# A nanobody against Protein RKD1-like, swap by swap

The surface this nanobody covers on Protein RKD1-like, from Pentapetalae, is mostly helical, with a loop at one edge. Hydrophobic side chains lie among glutamates and small polar residues, offering both packing surfaces and polar partners. All structures here are computed rather than measured, so every effect on binding is a prediction.

Target sequence: MGYINCGMQRERTRNLTLKEIENYFHLPIEKAAKKMEFSATVVKKICRKYGLSRWPHRKIQSMEKKISNWVESLSSNDPKERARAKKEIENLQREIAKFGEGSSKLGDD

Starting nanobody: QVQLQESGGGLVQAGGSLRLSCAASGNPYGFRYLGWYRQAPGKEREFVAAIRIDGSTKYADSVKGRFTISRDNAKNTVYLQMNSLKPEDTAVYYCASILSLYWGQGTQVTVSS

Predicted complex (target, then binder):
């Protein structure tokens, strides 16, 4: 039962929370883990504990690209197109925000 | 969470210039695409300009050639240089985080004839 050396060799002693991890979902997991000063294995383990089966970087990246495309329509001379672009951007922003609201929503594909 | 603090508004004569600043703090995700909207009395808030972290820009047609957006990534600060101001530019100018749509409190720009 004595695993005497395990805990004393780590530089970090703080608990890594899902809320902290959520700030880095827009990055590839290896980069996110490096910024948080944890291994990707530890980050994945915490995410699974809270129900996240997939790291959401690619999904967020896809939505960011759609927002960028809609920003082009904010300069349209057609008021209907400007209004549609505003609505679509707001919808995509809300979808991205869901990745910061809890693990149960991160499992929905 | 992103906090956005605007400054630099004021009263200026037509043909004059102003420079707005917006300091961003909080979640770094929100600093990747920053911009400006404005709202004149009785009108809907409208897009003015935006700038990505890589420096690429987008402008509304009504301000193109007169306004220049820029950023200092070390300070997470965005600037709007407004030249050749017209009374039609009178509005409250809001800094915004485009990917997360957080807003500042706004800064008043008044252009007199």
């Amino acid at each position: 039962m004595g695993y005497i050396n395990c805990g004393m060799q780590r530089e970090r002693t703080r608990n890594l929370t899902l809320k902290e991890i959520e700030n880095y979902f827009h990055l590839p997991i290896e980069k996110a883990a490096k910024k948080m000063e944890f291994s990707a294995t530890v980050v994945k383990k915490i995410c699974r504990k809270y129900g996240l089966s997939r790291w959401p970087h690619r999904k967020i990246q896809s939505m960011e690209k759609k927002i960028s495309n809609w920003v082009e329509s904010l300069s349209s001379n057609d008021p209907k197109e400007r209004a549609r672009a505003k609505k679509e951007i707001e919808n995509l922003q809300r979808e991205i925000a869901k990745f910061g609201e809890g693990s149960s929503k991160l499992g929905d594909d | 969470q992103v906090q956005l603090q605007e400054s630099g508004g004021g009263l200026v004569q037509a043909g004059g210039s102003l420079r707005l600043s917006c300091a961003a703090s909080g979640n770094p995700y929100g600093f990747r695409y920053l911009g400006w909207y404005r709202q004149a009395p009785g009108k809907e808030r409208e897009f003015v300009a935006a700038i990505r972290i890589d420096g690429s820009t987008k402008y509304a047609d009504s301000v193109k050639g007169r306004f220049t957006i820029s950023r200092d990534n070390a300070k997470n600060t965005v600037y709007l240089q407004m030249n050749s101001l017209k009374p039609e530019d009178t509005a409250v100018y809001y800094c915004a985080s485009i990917l997360s749509l957080y807003w500042g409190q706004g800064t008043q720009v008044t252009v007199s004839s």

Numbering runs sequentially along each chain rather than following an antibody scheme. Every swap is in the nanobody, and each variant is built on and compared with the running best, initially the starting design.

## Tyrosine 29 to asparagine and arginine 52 to serine

Is changing tyrosine 29 to asparagine and arginine 52 to serine favourable for binding? No, the prediction is unfavourable.

In the starting design, Tyr29 in CDR1 packs against the target's His26, Ile60, Glu64 and Ile96 and hydrogen-bonds to Glu64. Arg52 in CDR2 hydrogen-bonds to the target's Ser68. Both replacements are shorter and may fall short of these partners, but the variant has no reliable pose, and neither swap can be blamed alone.

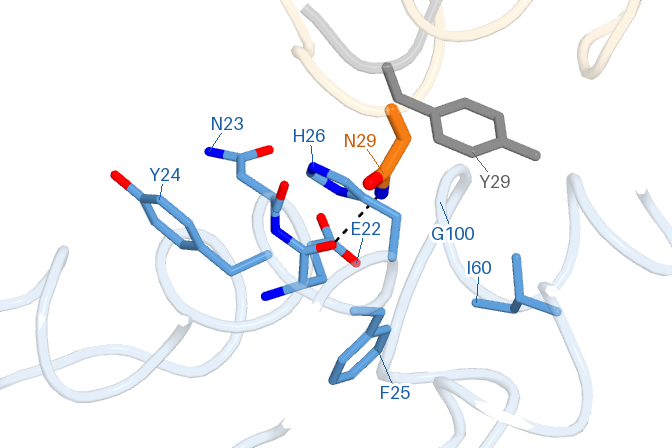
Tyrosine 29 to asparagine near the target's Phe25, His26 and Ile60, with the old side chain gray, the new one orange and target residues blue. The close-ups each come from a single predicted structure, whose polar contacts are dashed; the text goes by what most predictions agree on, which may be fewer bonds.

## Tyrosine 29 to tryptophan and leucine 99 to alanine

What is the predicted consequence of tyrosine 29 to tryptophan with leucine 99 to alanine? A steep decline.

Leu99 in CDR3 lies against the target's Glu64 and Ile67. Alanine removes most of that side chain, while tryptophan adds bulk at position 29. Either could disturb the fit, and the model cannot place this variant with confidence.

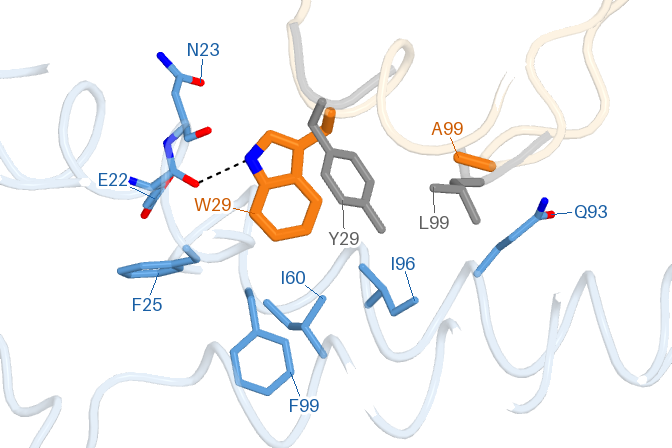
Tyrosine 29 to tryptophan and leucine 99 to alanine, with the target's Phe25, Ile60, Gln93 and Ile96.

## Asparagine 27 to tyrosine

What affinity change is expected from asparagine 27 to tyrosine? A decrease.

Asn27 in CDR1 hydrogen-bonds to the target's Asn23. A large ring may be a poor substitute for a small amide here, though the new contacts are uncertain.

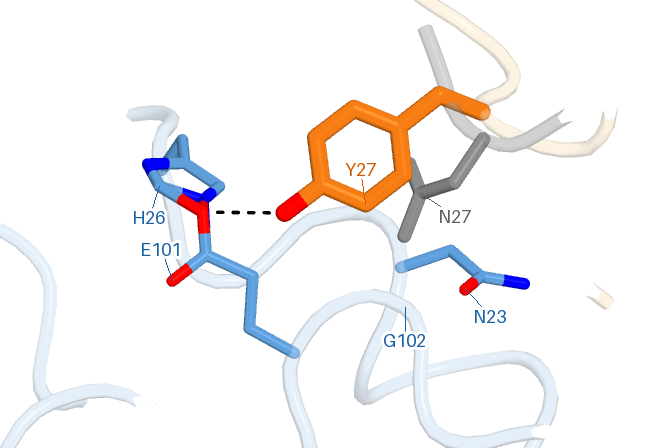
Asparagine 27 to tyrosine beside the target's Asn23 and His26.

## Tyrosine 33 to isoleucine

Does modelled binding survive tyrosine 33 to isoleucine intact? No, it weakens sharply.

Tyr33 in CDR1 rests on the target's Val71. Isoleucine is hydrophobic but shorter, and may not fill the same space in this design. No dependable pose emerges to check that.

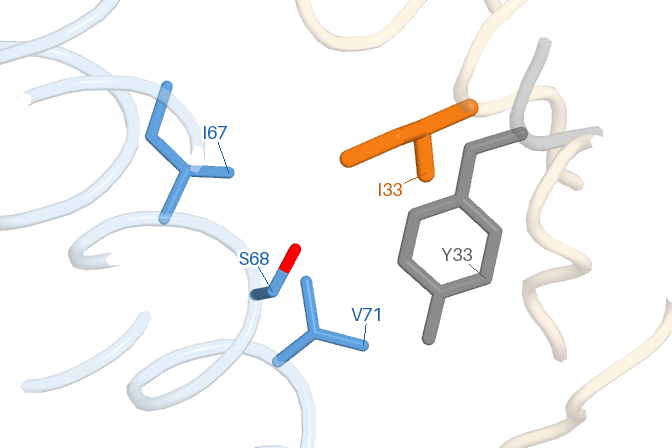
Tyrosine 33 to isoleucine, facing the target's Ile67, Ser68 and Val71.

## Lysine 58 to asparagine

Could lysine 58 to asparagine be a favourable change? It is predicted to be roughly neutral, so Lys58 stays.

Lys58 in CDR2 packs against the target's Glu72 and forms a salt bridge with it. Asparagine gives up both and touches the target's Val71 instead. The new packing may offset the loss, and exposed salt bridges often contribute little because water competes for the charges.

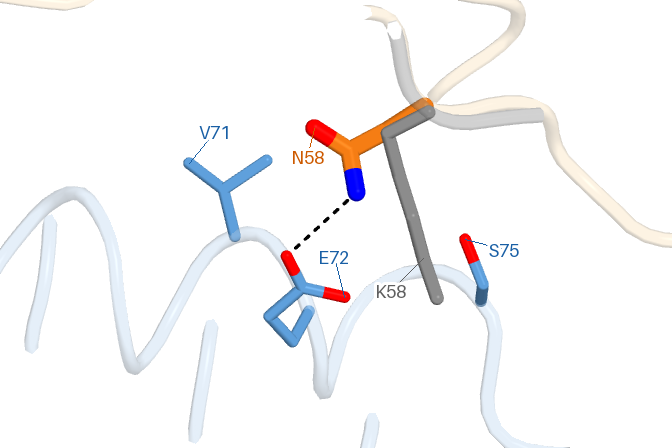
Lysine 58 to asparagine near the target's Val71, Glu72 and Ser75.

## Tyrosine 33 to phenylalanine

What effect is tyrosine 33 to phenylalanine computed to have on binding? Negligible.

The ring keeps its contact with the target's Val71 and adds one with Ser68, while the nanobody's Arg52 loses its hydrogen bond to that serine. The tyrosine hydroxyl appears dispensable, but removing it brings no clear gain, and the running best is unchanged.

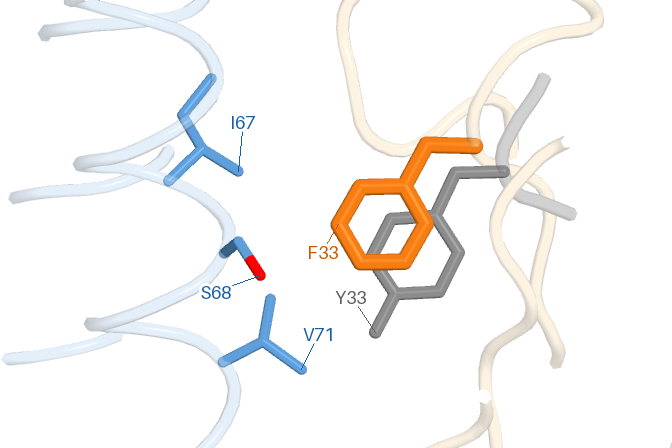
Tyrosine 33 to phenylalanine, with the target's Ile67, Ser68 and Val71.

## Serine 100 to glutamine

How is affinity expected to change with serine 100 to glutamine? It decreases.

Ser100 in CDR3 only grazes the target's Gln93, and the variant's placement is uncertain. A longer side chain might disturb the loop, but the contacts do not explain the loss.

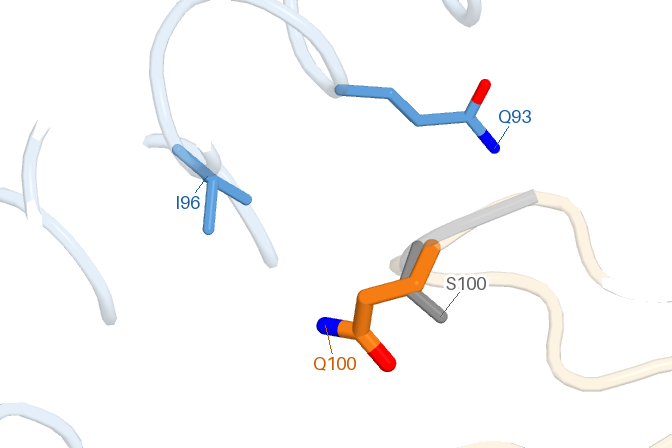
Serine 100 to glutamine near the target's Gln93 and Ile96.

## Leucine 99 to lysine

Does binding withstand leucine 99 to lysine? No, it is predicted to weaken greatly.

Lysine might seem a good partner for the target's Glu64, but Leu99 also covers the target's Ile67. Putting a charge against that hydrophobic surface is probably costly, although there is no trustworthy pose to show it.

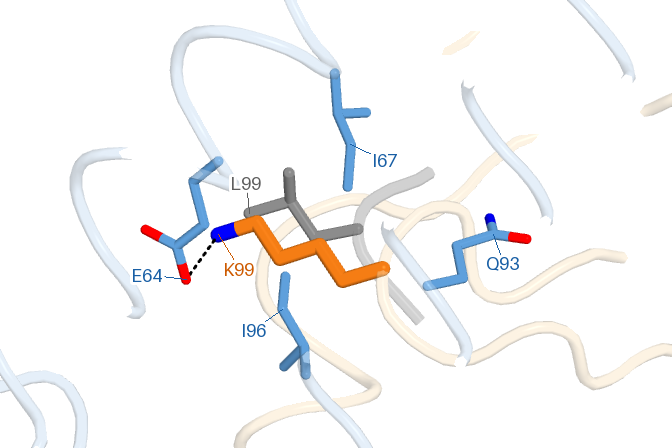
Leucine 99 to lysine among the target's Glu64, Ile67, Gln93 and Ile96.

## Tyrosine 33 to alanine

Is tyrosine 33 to alanine favourable in the model? No, strongly unfavourable.

A methyl group is unlikely to replace the ring's contact with the target's Val71, and the model settles on no clear arrangement. With phenylalanine tolerated and isoleucine not, the starting design seems to depend on a ring here.

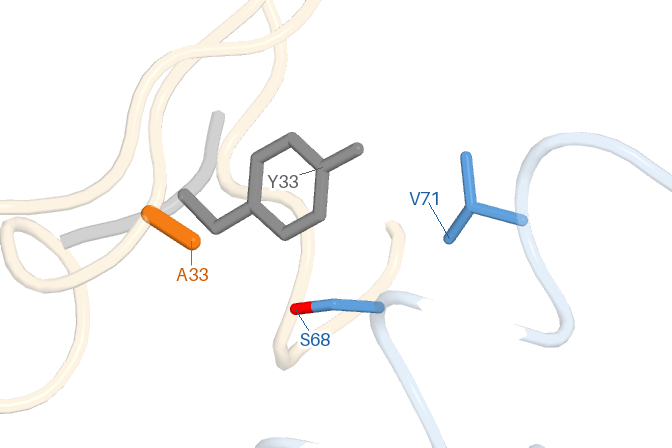
Tyrosine 33 to alanine opposite the target's Ser68 and Val71.

## Leucine 99 to valine

What does the model predict for binding after leucine 99 to valine? A decline.

Valine remains hydrophobic but is a carbon shorter and branches next to the backbone. Its pose is unresolved, yet the result suggests that covering the target's Glu64 and Ile67 takes leucine's reach as well as its greasy character.

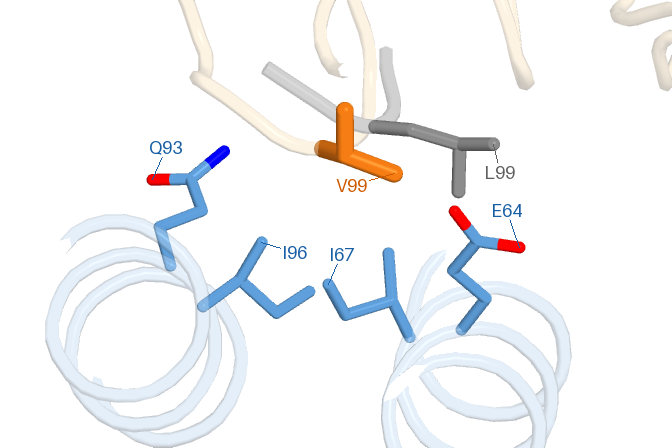
Leucine 99 to valine, with the target's Glu64, Ile67, Gln93 and Ile96.

## Arginine 32 to histidine

What is the expected affinity change for arginine 32 to histidine? A large decrease.

Arg32 in CDR1 lies against the target's His26 and forms a salt bridge with Glu64. Histidine is shorter and mostly uncharged at neutral pH, so it probably cannot do both jobs. The variant cannot be positioned reliably.

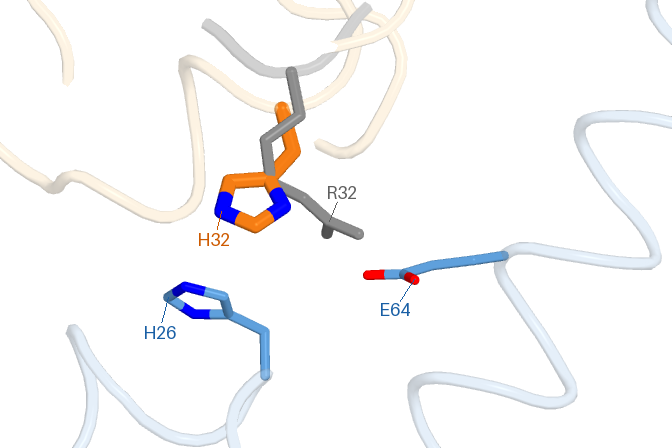
Arginine 32 to histidine beside the target's His26 and Glu64.

## Isoleucine 98 to leucine

Does predicted binding survive isoleucine 98 to leucine? Yes, and it improves, making this variant the running best.

Ile98 in CDR3 hydrogen-bonds to the target's Gln93 through the backbone. Leucine keeps that bond and also packs against the target's Val71. The two side chains are isomers, so the gain probably comes from shape, with leucine branching farther out where it can meet the valine.

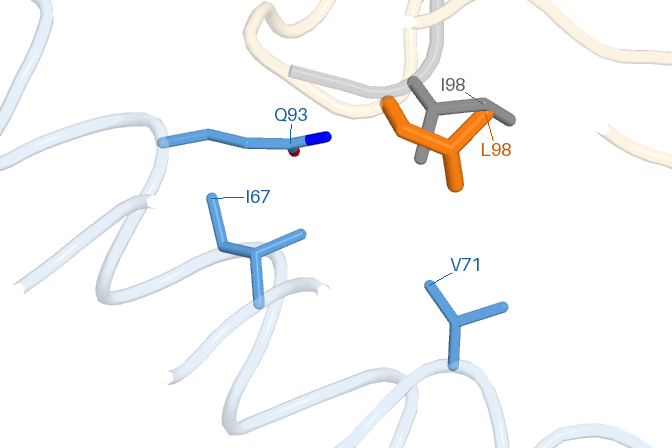
Isoleucine 98 to leucine near the target's Ile67, Val71 and Gln93.

## Arginine 32 to leucine

With Leu98 in place, is arginine 32 to leucine favourable? No, the prediction is markedly unfavourable.

Leucine could offer packing to the target's His26 but no charge to Glu64, and no convincing pose is found. Together with histidine, this points to a need for arginine's length and positive charge.

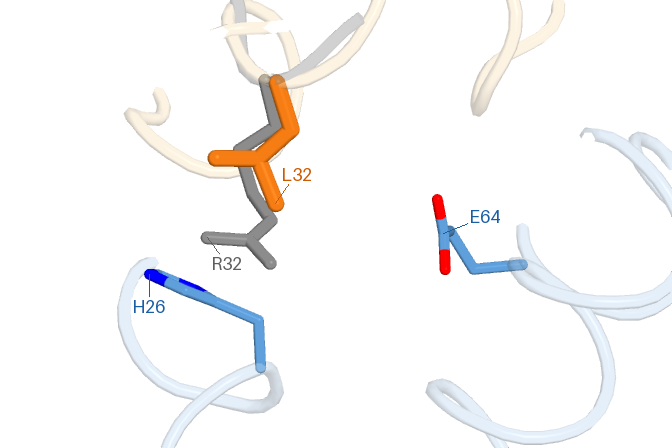
Arginine 32 to leucine, with the target's His26 and Glu64.

## Lysine 58 to asparagine, alongside Leu98

What is predicted for lysine 58 to asparagine in this setting? Improvement, so Asn58 joins Leu98 in the running best.

Here Lys58 touches the target's Val71 and Glu72 and forms a salt bridge with the glutamate. Asparagine keeps the valine contact and hydrogen-bonds to Glu72, while the nanobody's Tyr33 gains packing against the target's Ile67. The same swap is neutral in the starting design, so Leu98 may shift the fit in a way that suits the shorter side chain.

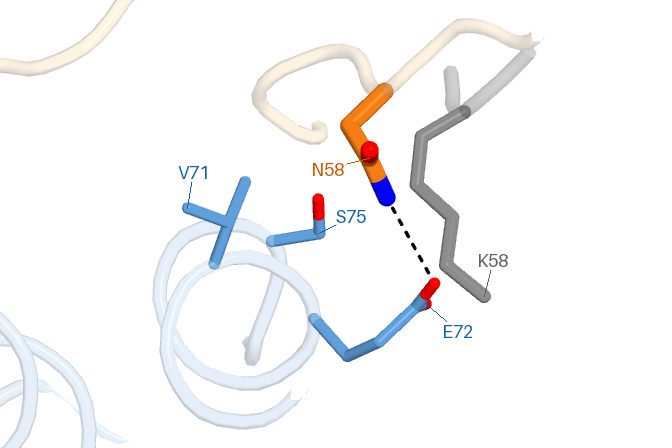
Lysine 58 to asparagine beside the target's Val71, Glu72 and Ser75.

## Tyrosine 29 to tryptophan

What affinity change is expected from tyrosine 29 to tryptophan alone? A decrease.

Like tyrosine in the running best, tryptophan packs against the target's His26, Ile60 and Ile96 and hydrogen-bonds to Glu64. The larger ring finds no new partner, and the unchanged contacts leave the loss unexplained.

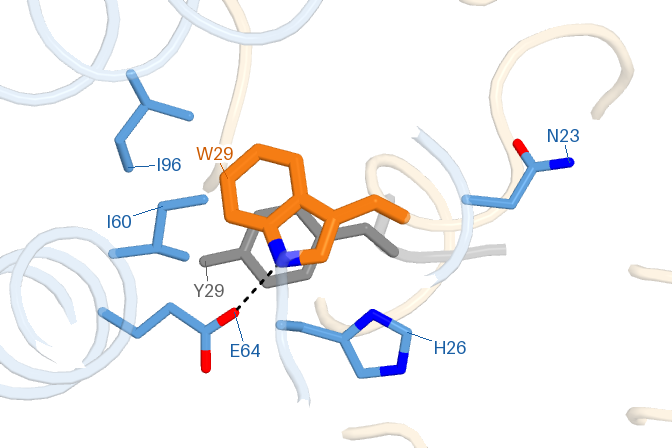
Tyrosine 29 to tryptophan among the target's His26, Ile60, Glu64 and Ile96.

## Asparagine 58 to leucine

Does modelled binding come through asparagine 58 to leucine intact? No, it weakens.

Leucine packs against the target's Val71 and Glu72 but cannot keep asparagine's hydrogen bond to the glutamate. Elsewhere, the nanobody's Tyr37 gains contact with the target's Leu74, and its Tyr33 loses contact with Ile67. A polar side chain probably suits the neighbouring carboxylate better.

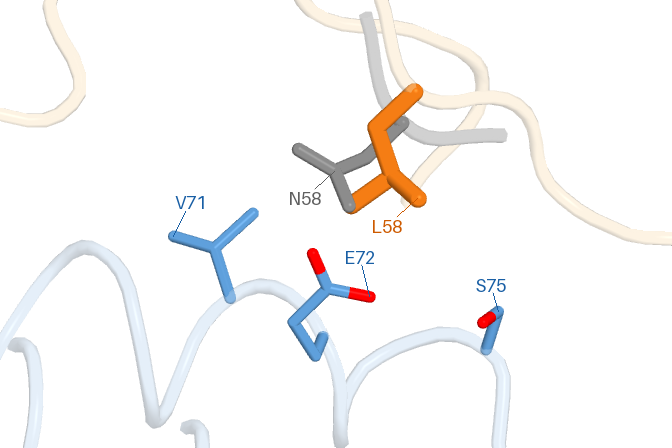
Asparagine 58 to leucine facing the target's Val71, Glu72 and Ser75.

## Tyrosine 29 to glutamine

Is tyrosine 29 to glutamine a favourable change? The prediction is about neutral, and the running best stands.

Glutamine still touches the target's His26 and Ile60, but loses the Ile96 contact and the hydrogen bond to Glu64. Neither those interactions nor the ring appears essential at this position.

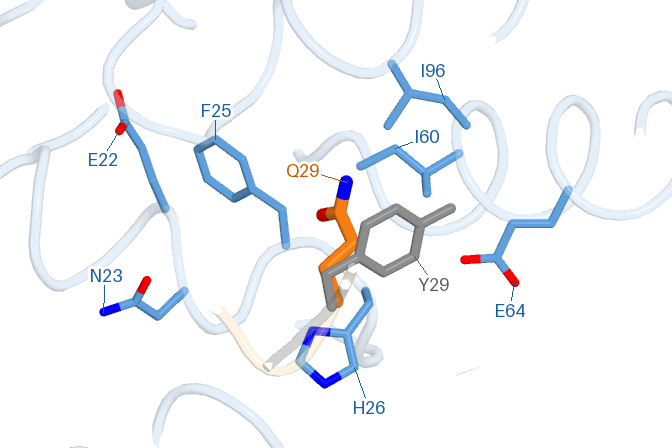
Tyrosine 29 to glutamine, with the target's His26, Ile60, Glu64 and Ile96.

## Tyrosine 29 to isoleucine and tyrosine 33 to isoleucine

What is the computed consequence of changing both tyrosine 29 and tyrosine 33 to isoleucine? An improvement, and both swaps enter the running best.

Ile29 keeps the target's His26 and picks up Phe25, giving up Ile60, Ile96 and the bond to Glu64. Ile33 touches only the target's Ser68, where tyrosine also reaches Ile67 and Val71.

Other nanobody residues adjust. Arg32 gains packing against the target's Glu64, Arg52 bonds to the Ser68 backbone, Asn58 trades its hydrogen bond with Glu72 for packing, and Phe47 loses contact with Val71.

Ile33 alone is strongly unfavourable in the starting design, so its tolerance here likely depends on Ile29, Asn58 or Leu98. The smaller side chains may let the interface settle differently, but neither swap can take the credit alone.

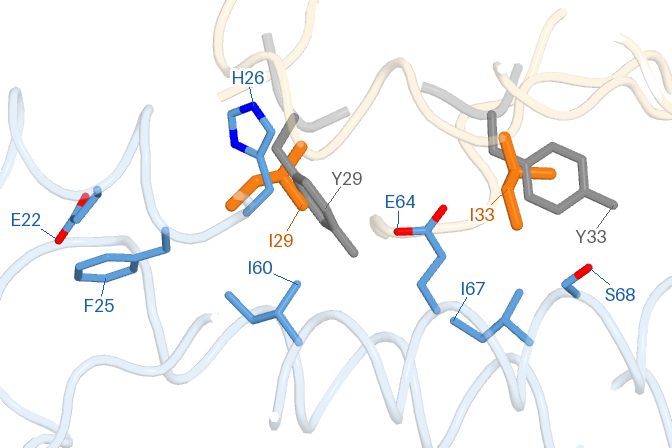
Tyrosines 29 and 33 to isoleucine, with the target's Phe25, His26, Ile67 and Ser68.

## Asparagine 27 to aspartate and serine 97 to phenylalanine

What affinity change is expected from asparagine 27 to aspartate with serine 97 to phenylalanine? A large decrease.

Asn27 now packs against the target's Asn23, and Ser97 in CDR3 just brushes the target's Gln93. Aspartate brings a negative charge near the target's Glu22, while phenylalanine could crowd CDR3. The pose is uncertain, and the two effects cannot be separated.

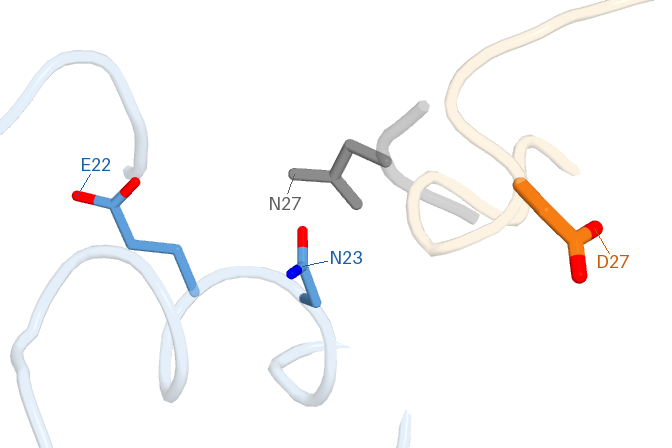
Asparagine 27 to aspartate near the target's Glu22 and Asn23, with the variant laid onto the earlier design's pose.

## What the target wants from a binder

The best design overall carries Ile29, Ile33, Asn58 and Leu98. Its modelled interface is confident, and it is predicted to bind far better than the starting nanobody.

Final nanobody: QVQLQESGGGLVQAGGSLRLSCAASGNPIGFRILGWYRQAPGKEREFVAAIRIDGSTNYADSVKGRFTISRDNAKNTVYLQMNSLKPEDTAVYYCASLLSLYWGQGTQVTVSS

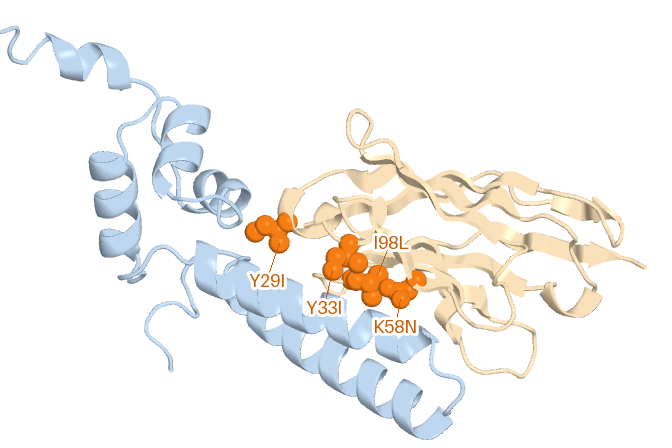
The whole final complex, with the target pale blue, the nanobody pale orange and side chains that differ from the start as orange spheres.

The predictions favour a long, positive arginine at nanobody position 32, against the target's His26 and Glu64. In CDR3 they favour leucine at 98, meeting the target's Val71, and at 99, covering Glu64, Ile67 and Ile96. The backbones of nanobody residues 98 and 100 hydrogen-bond to the target's Gln93.

Small polar side chains suit the nanobody's other contacts: Asn27 by the target's Asn23, and Asn58 by Val71 and Glu72. Isoleucines at 29 and 33 are favoured as a pair, with Asn58 and Leu98 present. The nanobody's Arg52, Phe47 and Tyr59 meet the target's Ser68, Leu74 and Ser75 respectively, though none is tested alone.

The predictions argue against replacing Arg32 with a shorter, neutral residue, shortening or charging Leu99, or putting leucine at 58. They also discourage extra bulk at 27, 29 or 100, and removing the ring at 33 from an otherwise unchanged starting design.